The starting design was a 125-residue nanobody modelled against a bacterial DUF551 domain-containing protein. Its CDR2 and framework lay against the target's N-terminal helices, while CDR1 and CDR3 reached toward the neighboring strands and loops.

Target sequence: MKIEIEQIIIDHFDRKLSLGEAVTKILRLCNVSGWVAYDCNKPGTRPKAYGKYFVCRKDGKIHWETWNGSGWAYNEKVITHWQEVEPPSH

Starting nanobody: QVQLVESGGGSVQAGGSLRLSCAASGSDFVLQIVGWFRQAPGKEREGVAALLVGYGRTYYADSVKGRFTVSLDNAKNTVYLQMNSLKPEDTALYYCAALVLPISGSSSSKYEFYWGQGTQVTVSA

A model of the two together, with the target as the first chain:
Amino acid sequence: MKIEIEQIIIDHFDRKLSLGEAVTKILRLCNVSGWVAYDCNKPGTRPKAYGKYFVCRKDGKIHWETWNGSGWAYNEKVITHWQEVEPPSH
Amino acid sequence: QVQLVESGGGSVQAGGSLRLSCAASGSDFVLQIVGWFRQAPGKEREGVAALLVGYGRTYYADSVKGRFTVSLDNAKNTVYLQMNSLKPEDTALYYCAALVLPISGSSSSKYEFYWGQGTQVTVSA
């Protein structure tokens, strides 16, 4: 996702994509998977099982983090969203 | 649900500097990509600078590299464009734009894209 977004931005600056085309491509790419907005006080917004999830933080960072069954392992206070995604393929 | 408001535009002589600000407000959200665009009279709107927020990665149009710097104060949700060594060809209406992820209580959040209303920059010879 990051590499693809970077290429769209570069293509716009190189005048290979119009502004409208670049915005449309980025929105389409970013919205392939849905994010769940996490609220620790709303059980329906928590992951259902122990495991690793893709998370988004208040500062815009996106990374893997472990849900331990009741909370996030490292960044509990700043995680805003999570999603189930397939593990990285080799 | 997100409003972007630019400020800091004005008139300067060539060689001068200006700092544009873009304050993002509204419902709770996460900034993901922010950018500055400009439209000169008789031209199409073009990209000036972009920032991938979580990575800190920046991109610039060739015409502004080394002179302009995009930055973000995440705590204030405010995007900046520092413009140095201004030239008459930098005269344009400057817009900020943002790709955001809304913080909602729903099981699915979708990215949204917002534009500001613009701030005028005029550079005299």
């Amino acid at each position: 996702m990051k590499i693809e977004i970077e290429q769209i931005i570069i293509d716009h600056f190189d005048r290979k994509l119009s502004l409208g085309e670049a915005v449309t491509k980025i929105l389409r790419l970013c919205n392939v998977s849905g994010w769940v907005a996490y609220d620790c006080n709303k059980p329906g917004t928590r992951p259902k099982a122990y495991g690793k999830y893709f998370v988004c933080r208040k500062d815009g960072k996106i990374h893997w983090e472990t849900w331990n069954g009741s909370g996030w392992a490292y960044n509990e206070k700043v995680i805003t969203h999570w999603q189930e995604v397939e593990p990285p393929s080799h | 649900q997100v409003q972007l408001v630019e400020s800091g535009g004005g008139s300067v002589q060539a060689g001068g500097s200006l700092r544009l600000s873009c304050a993002a407000s509204g419902s709770d959200f996460v900034l993901q990509i922010v950018g500055w665009f400009r439209q000169a009279p008789g031209k199409e709107r073009e990209g000036v600078a972009a920032l991938l927020v979580g990575y800190g990665r920046t991109y610039y149009a060739d015409s502004v590299k080394g002179r302009f710097t995009v930055s973000l104060d995440n705590a204030k949700n405010t995007v900046y464009l520092q413009m140095n060594s201004l030239k008459p060809e930098d005269t344009a209406l400057y817009y900020c734009a943002a790709l955001v992820l809304p913080i909602s209580g729903s099981s699915s959040s979708k990215y949204e894209f917002y534009w500001g209303q613009g701030t005028q920059v005029t550079v005299s010879a």

Residues are numbered sequentially along each chain, without an antibody numbering scheme. All structures and binding effects described here were computed, and none was measured.

On the helices, binder Tyr59 lay across target Glu6, Ile9, Ile10 and Phe13, and binder Phe37, Arg45 and Trp115 gathered around target Leu19. CDR3 ran alongside the loop bearing target Trp35. Each candidate was made from, and compared with, the best design so far.

The first candidate carried p.Leu99Glu, at a CDR3 leucine that rested against target Leu27. The mutation was expected to reduce affinity greatly, and no reliable binding mode emerged. A carboxylate is costly to strip of water and probably found no compensation on this nonpolar helix face.

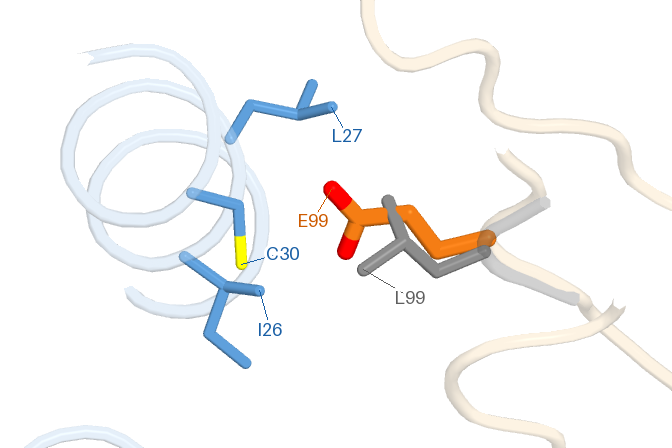
The p.Leu99Glu variant is overlaid on the earlier pose near target Ile26, Leu27 and Cys30, with the old side chain gray, the new one orange and target residues blue. Each close-up shows one of several predicted models, with close polar atoms joined by dashes; the discussion ignores those that don't recur across predictions.

In CDR1, p.Gln32Leu replaced a glutamine that hydrogen-bonded to the backbone of target Gly60. The change was computed to be favorable and was carried forward. Leu32 packed against target Gly60 and Ile62, suggesting that nonpolar contact on this strand was worth more than the hydrogen bond. Nearby, binder Val30 gained contact with target Cys56, and binder Tyr55 shifted from target Lys2 to Lys61.

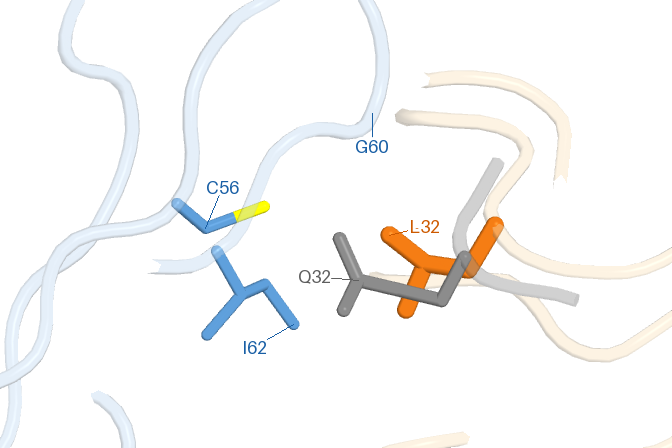
The site of p.Gln32Leu is shown with target Cys56, Gly60 and Ile62.

The CDR3 mutation p.Lys110Asn altered a lysine that lay against target Asn31 and hydrogen-bonded to its backbone. By the model, this candidate was far less likely to bind, and it could not be placed with confidence. Asparagine may have been too short to supply either interaction.

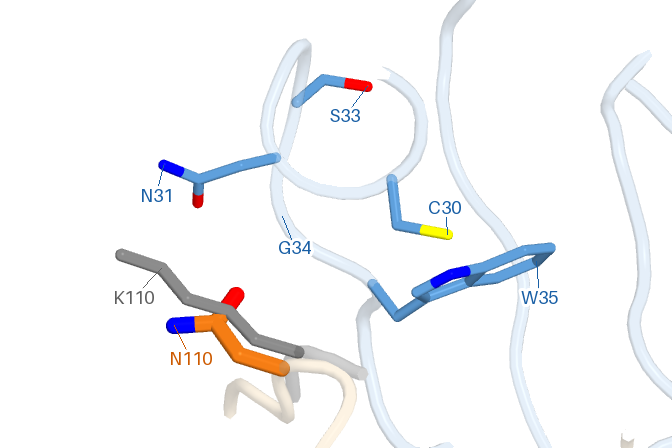
The site of p.Lys110Asn is shown with target Cys30, Asn31 and Ser33 to Trp35.

Binder Leu101, which nestled against target Trp35, Cys56 and His81, was changed by p.Leu101Ser. A large reduction in affinity was expected. The nanobody adopted a different pose, in which Ser101 only grazed target Ala37. A small polar side chain presumably could not fill the largely hydrophobic site that had held CDR3 in place.

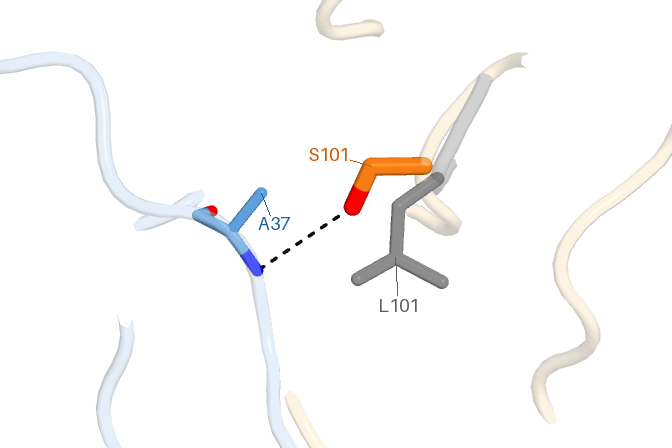
The site of p.Leu101Ser is shown near target Ala37, with the previous binder overlaid on the variant's pose.

In CDR2, p.Arg57Ser removed an arginine that had formed a salt bridge with target Glu6 at the start but only brushed it in the best design so far. The result was computed to be strongly unfavorable, with no dependable pose. So light a contact did not explain the size of the effect, although charge attraction to Glu6 may have contributed.

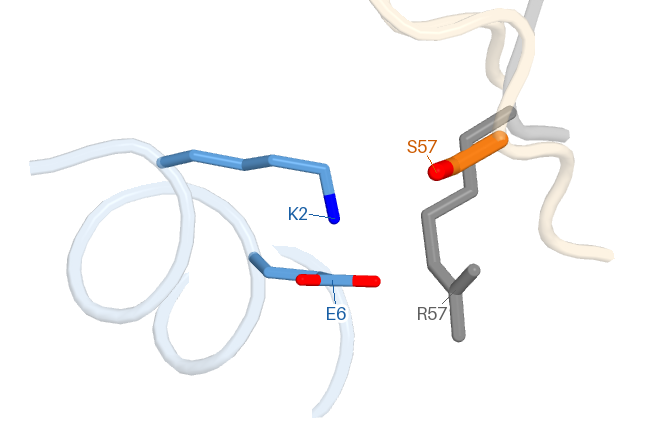
The site of p.Arg57Ser is shown with target Lys2 and Glu6.

The next candidate combined p.Ser108Thr and p.Lys110Asn. Binder Ser108 lightly touched target Trp35, and Lys110 engaged target Asn31. The pair was much less likely to bind, by the model, and yielded no trustworthy complex. Because p.Lys110Asn alone had done the same, little could be concluded about the threonine.

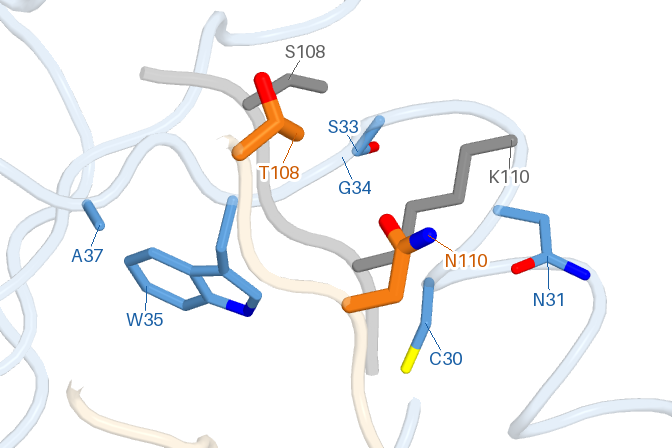
The sites of p.Ser108Thr and p.Lys110Asn are shown with target Asn31, Trp35, Ala37 and neighboring residues.

Another pairing, p.Arg57Asn with p.Lys110Asn, replaced the basic residues beside target Glu6 and Asn31, respectively. It was expected to reduce affinity sharply, and the binding mode was again uncertain. The loss of Lys110 could have accounted for this, leaving the effect of Asn57 unresolved.

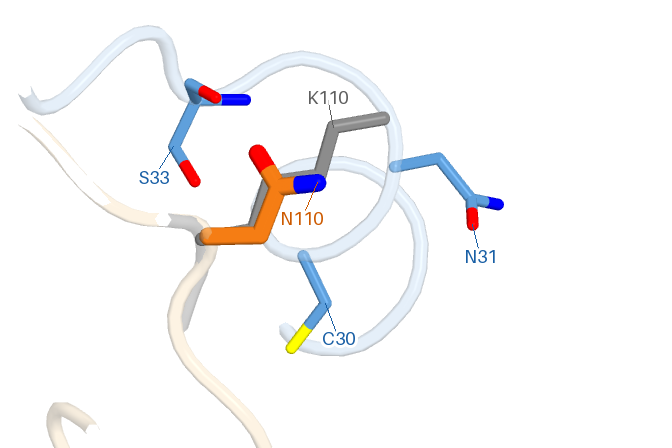
The p.Lys110Asn site is shown with target Cys30, Asn31 and Ser33, with the variant overlaid on the earlier pose.

The mutations p.Leu101Arg and p.Glu112Ser were introduced together. Binder Leu101 occupied the site formed by target Trp35, Cys56 and His81, whereas Glu112 made only marginal contact with target Cys30. The combination was computed to be highly unfavorable and gave no well-defined complex. A long, charged arginine plausibly suited the leucine's site poorly, but this candidate did not separate the two changes.

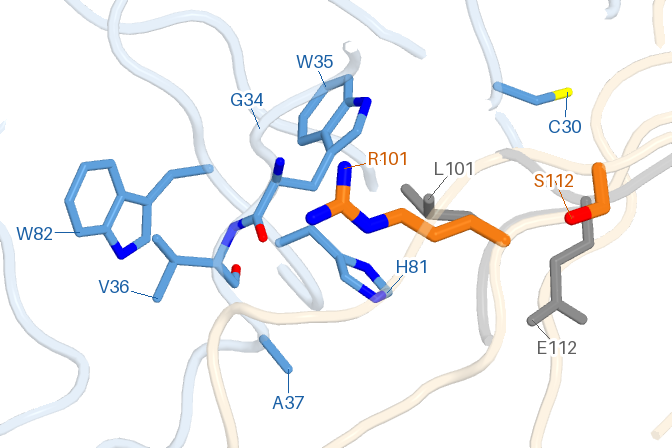
The variant carrying p.Leu101Arg and p.Glu112Ser is overlaid on the earlier pose near target Cys30, Trp35, His81 and surrounding residues.

With p.Ile103Leu, a CDR3 isoleucine resting on target Thr80 was exchanged for its isomer. The model made this candidate far less likely to bind. Leu103 still touched Thr80, but binder Val30 lost target Cys56, and a salt bridge between binder Asp62 and target Arg15 disappeared, while binder Gly47 regained a backbone hydrogen bond to target His12. The local contacts offered no clear explanation, although beta-branching may have helped to shape the loop.

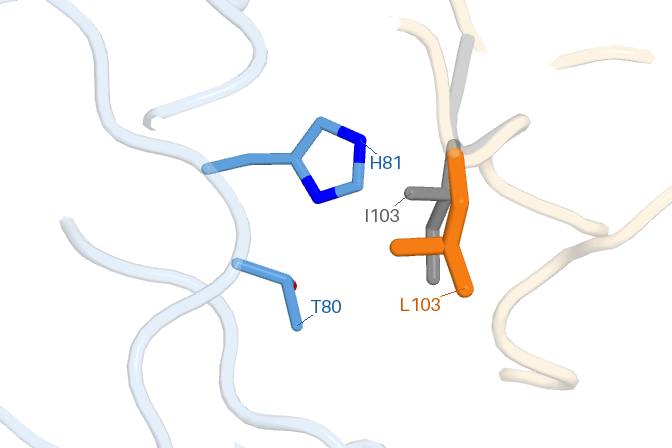
The site of p.Ile103Leu is shown with target Thr80 and His81.

The following candidate carried p.Ile33Leu and p.Ser106Phe. Binder Ile33 in CDR1 packed against target Ile5 and Ile9, and Ser106 in CDR3 skimmed target Ala37. Affinity was expected to fall steeply, and no convincing pose was found. Either a reshaped side chain against the helix or a bulky ring in the loop could have been responsible.

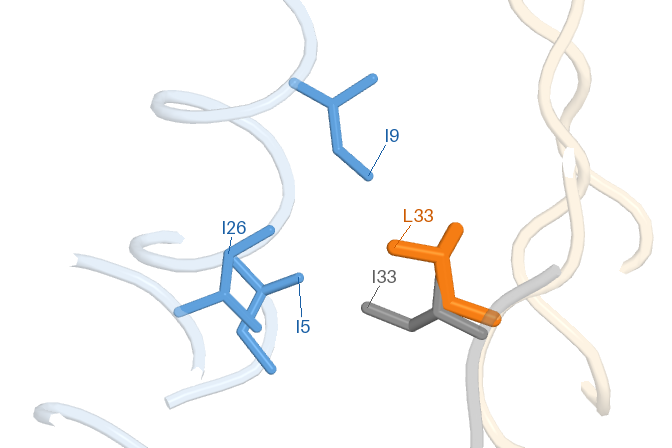
The p.Ile33Leu site is shown with target Ile5, Ile9 and Ile26.

In CDR3, p.Ser107Gly was paired with p.Tyr111Phe. Ser107 shared a main-chain hydrogen bond with target Ala37. Tyr111 contacted target Ile5, Leu29, Cys30, Ser33 and Trp35, hydrogen-bonding to Trp35 and, through its backbone, to Ser33. Together, the mutations were expected to enhance affinity, and both were retained. Phe111 settled against target Cys30, Trp35 and Ile62, with a backbone hydrogen bond to Asn31, while Gly107 only grazed target Trp35 to Ala37. Binder Ile33 also gained target Ile26, although Leu32 lost target Gly60. Removing the hydroxyl may have suited the nonpolar pocket, and glycine may have relaxed the loop, but neither was tested alone.

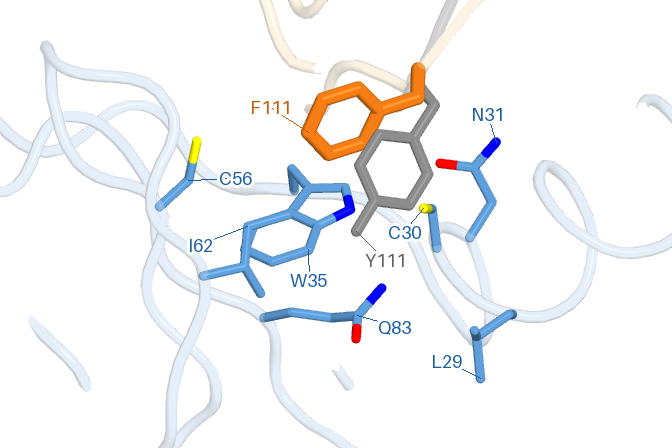
The p.Tyr111Phe site is shown with target Cys30, Asn31, Trp35, Ile62 and nearby residues.

Binder Leu99, now in only light contact with target Ile26, Leu27 and Cys30, was shortened by p.Leu99Val. This was computed to be very unfavorable. Val99 packed against target Ile5 instead, while binder Ile33 lost target Ile26 and binder Phe111 lost its hydrogen bond to target Asn31. Taken with the glutamate result, this suggested that the position needed leucine's size and shape as well as its hydrophobicity.

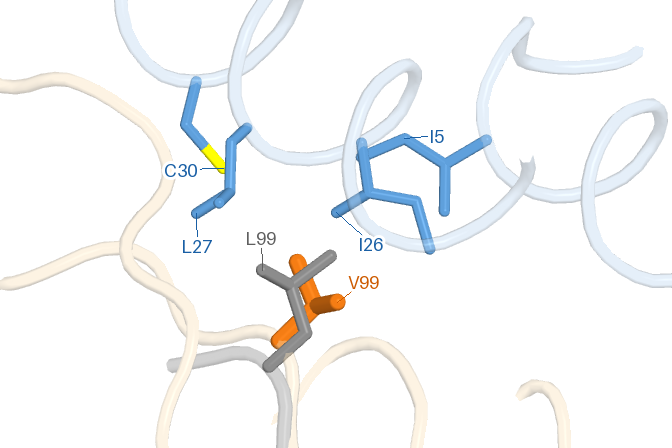
The site of p.Leu99Val is shown with target Ile5, Ile26, Leu27 and Cys30.

The CDR1 mutation p.Val30Thr placed a hydroxyl on a side chain that sat against target Cys56, Lys58 and Thr80. By the model, the candidate was less likely to bind. Thr30 kept only the Cys56 contact. Since the two residues are similar in shape, the added polarity was the probable cause.

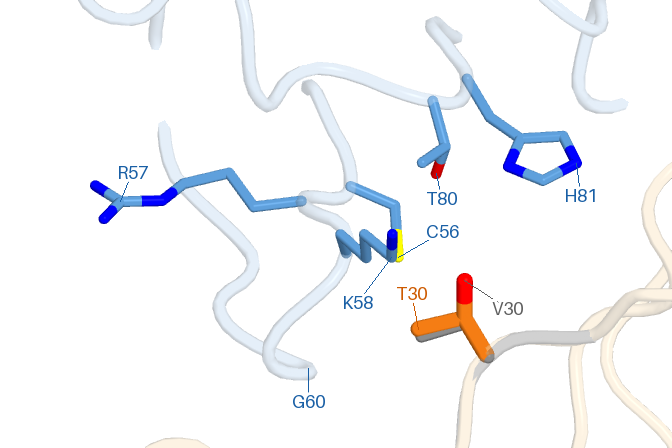
The site of p.Val30Thr is shown with target Cys56, Lys58, Thr80 and their neighbors.

In CDR2, p.Ala50Lys was combined with p.Arg57Ser. Binder Ala50 lay against target Phe13, and Arg57 now formed a salt bridge with target Glu6, close to the like-charged target Lys2. The pair was expected to reduce affinity severely, and the model settled on no credible pose. Lysine may have crowded Phe13, but the earlier result for p.Arg57Ser alone meant that this could not be established.

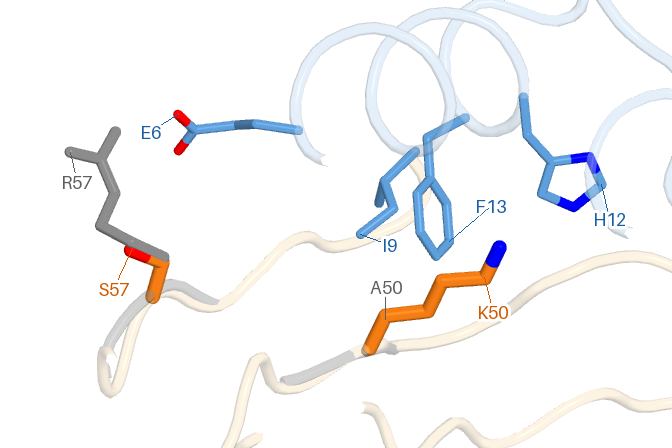
The variant carrying p.Ala50Lys and p.Arg57Ser is overlaid on the earlier pose near target Glu6, Ile9, His12 and Phe13.

The mutation p.Ser108Thr was then examined alone, with binder Ser108 resting on target Gly34. It was computed to be favorable and became part of the best design so far. Thr108 packed against target Trp35 and Val36, and binder Gly107 formed a main-chain hydrogen bond with target Ala37. The added methyl group probably extended the packing and steadied this stretch of CDR3 against the target loop.

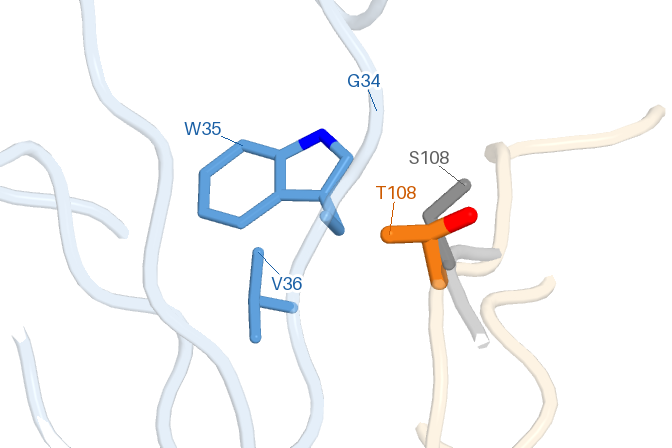
The site of p.Ser108Thr is shown with target Gly34, Trp35 and Val36.

Applied by itself, p.Glu112Ser changed a binder residue at the fringe of target Leu27. Affinity was expected to remain about the same, and the mutation was not kept. Ser112 touched Leu27 just as lightly, suggesting that this side chain contributed little. That pointed to p.Leu101Arg as the likelier cause of the earlier paired result, although the background had since changed.

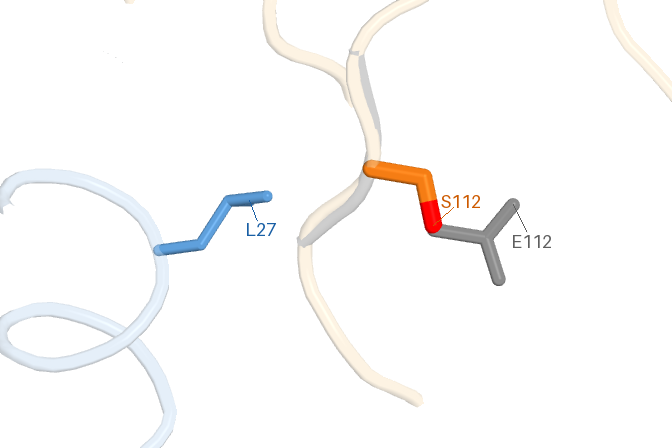
The site of p.Glu112Ser is shown with target Leu27.

The mutation p.Ser104Thr affected a CDR3 serine with no persistent target contact. It was computed to be essentially neutral and was not carried forward. Thr104 just reached target Ala37, apparently too lightly to matter.

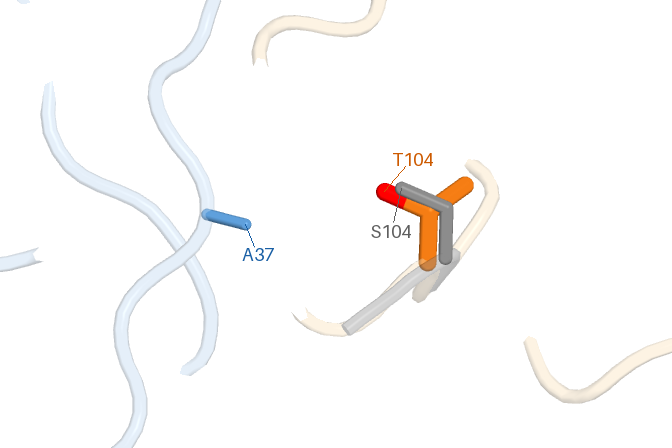
The site of p.Ser104Thr is shown with target Ala37.

The best design overall carried p.Gln32Leu, p.Ser107Gly, p.Ser108Thr and p.Tyr111Phe. By the model, it was far more likely to bind than the starting nanobody, and its interface was predicted with confidence.

Final nanobody: QVQLVESGGGSVQAGGSLRLSCAASGSDFVLLIVGWFRQAPGKEREGVAALLVGYGRTYYADSVKGRFTVSLDNAKNTVYLQMNSLKPEDTALYYCAALVLPISGSGTSKFEFYWGQGTQVTVSA

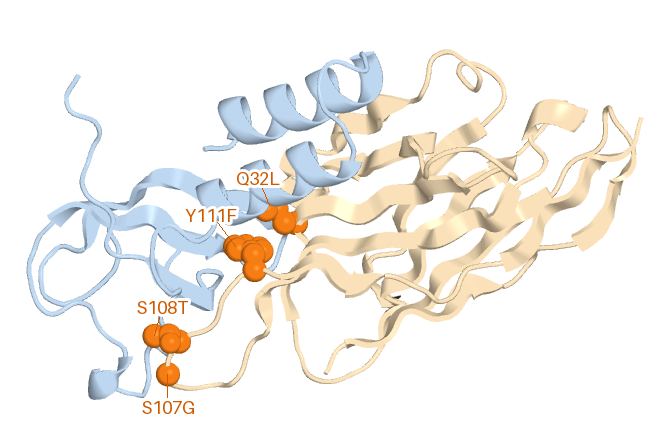
The final complex is shown with the target pale blue, the binder pale orange and the side chains that differ from the start as orange spheres.

Overall, the predictions favored closely fitted nonpolar side chains on the target surface around Trp35, Cys56, Ile62 and Thr80, supplied by binder Val30, Leu32, Leu101, Ile103 and Phe111. Along the target's Gly34 to Ala37 loop, they favored threonine at binder position 108, flanked by main-chain hydrogen bonds from Gly107 and Ser109. Gly107 and Phe111 were supported only as a pair. Long basic side chains were preferred at binder positions 57 and 110, facing target Glu6 and Asn31, and leucine at position 99. Binder Tyr59, Phe113 and the framework residues around target Leu19 covered the helices in both the starting and final designs but were never varied, while positions 104 and 112 tolerated the small polar replacements tried. The changes to avoid, by the model, were polar or charged residues at binder positions 30, 99 and 101, shortening of Arg57 or Lys110, and even conservative aliphatic swaps at positions 99 and 103.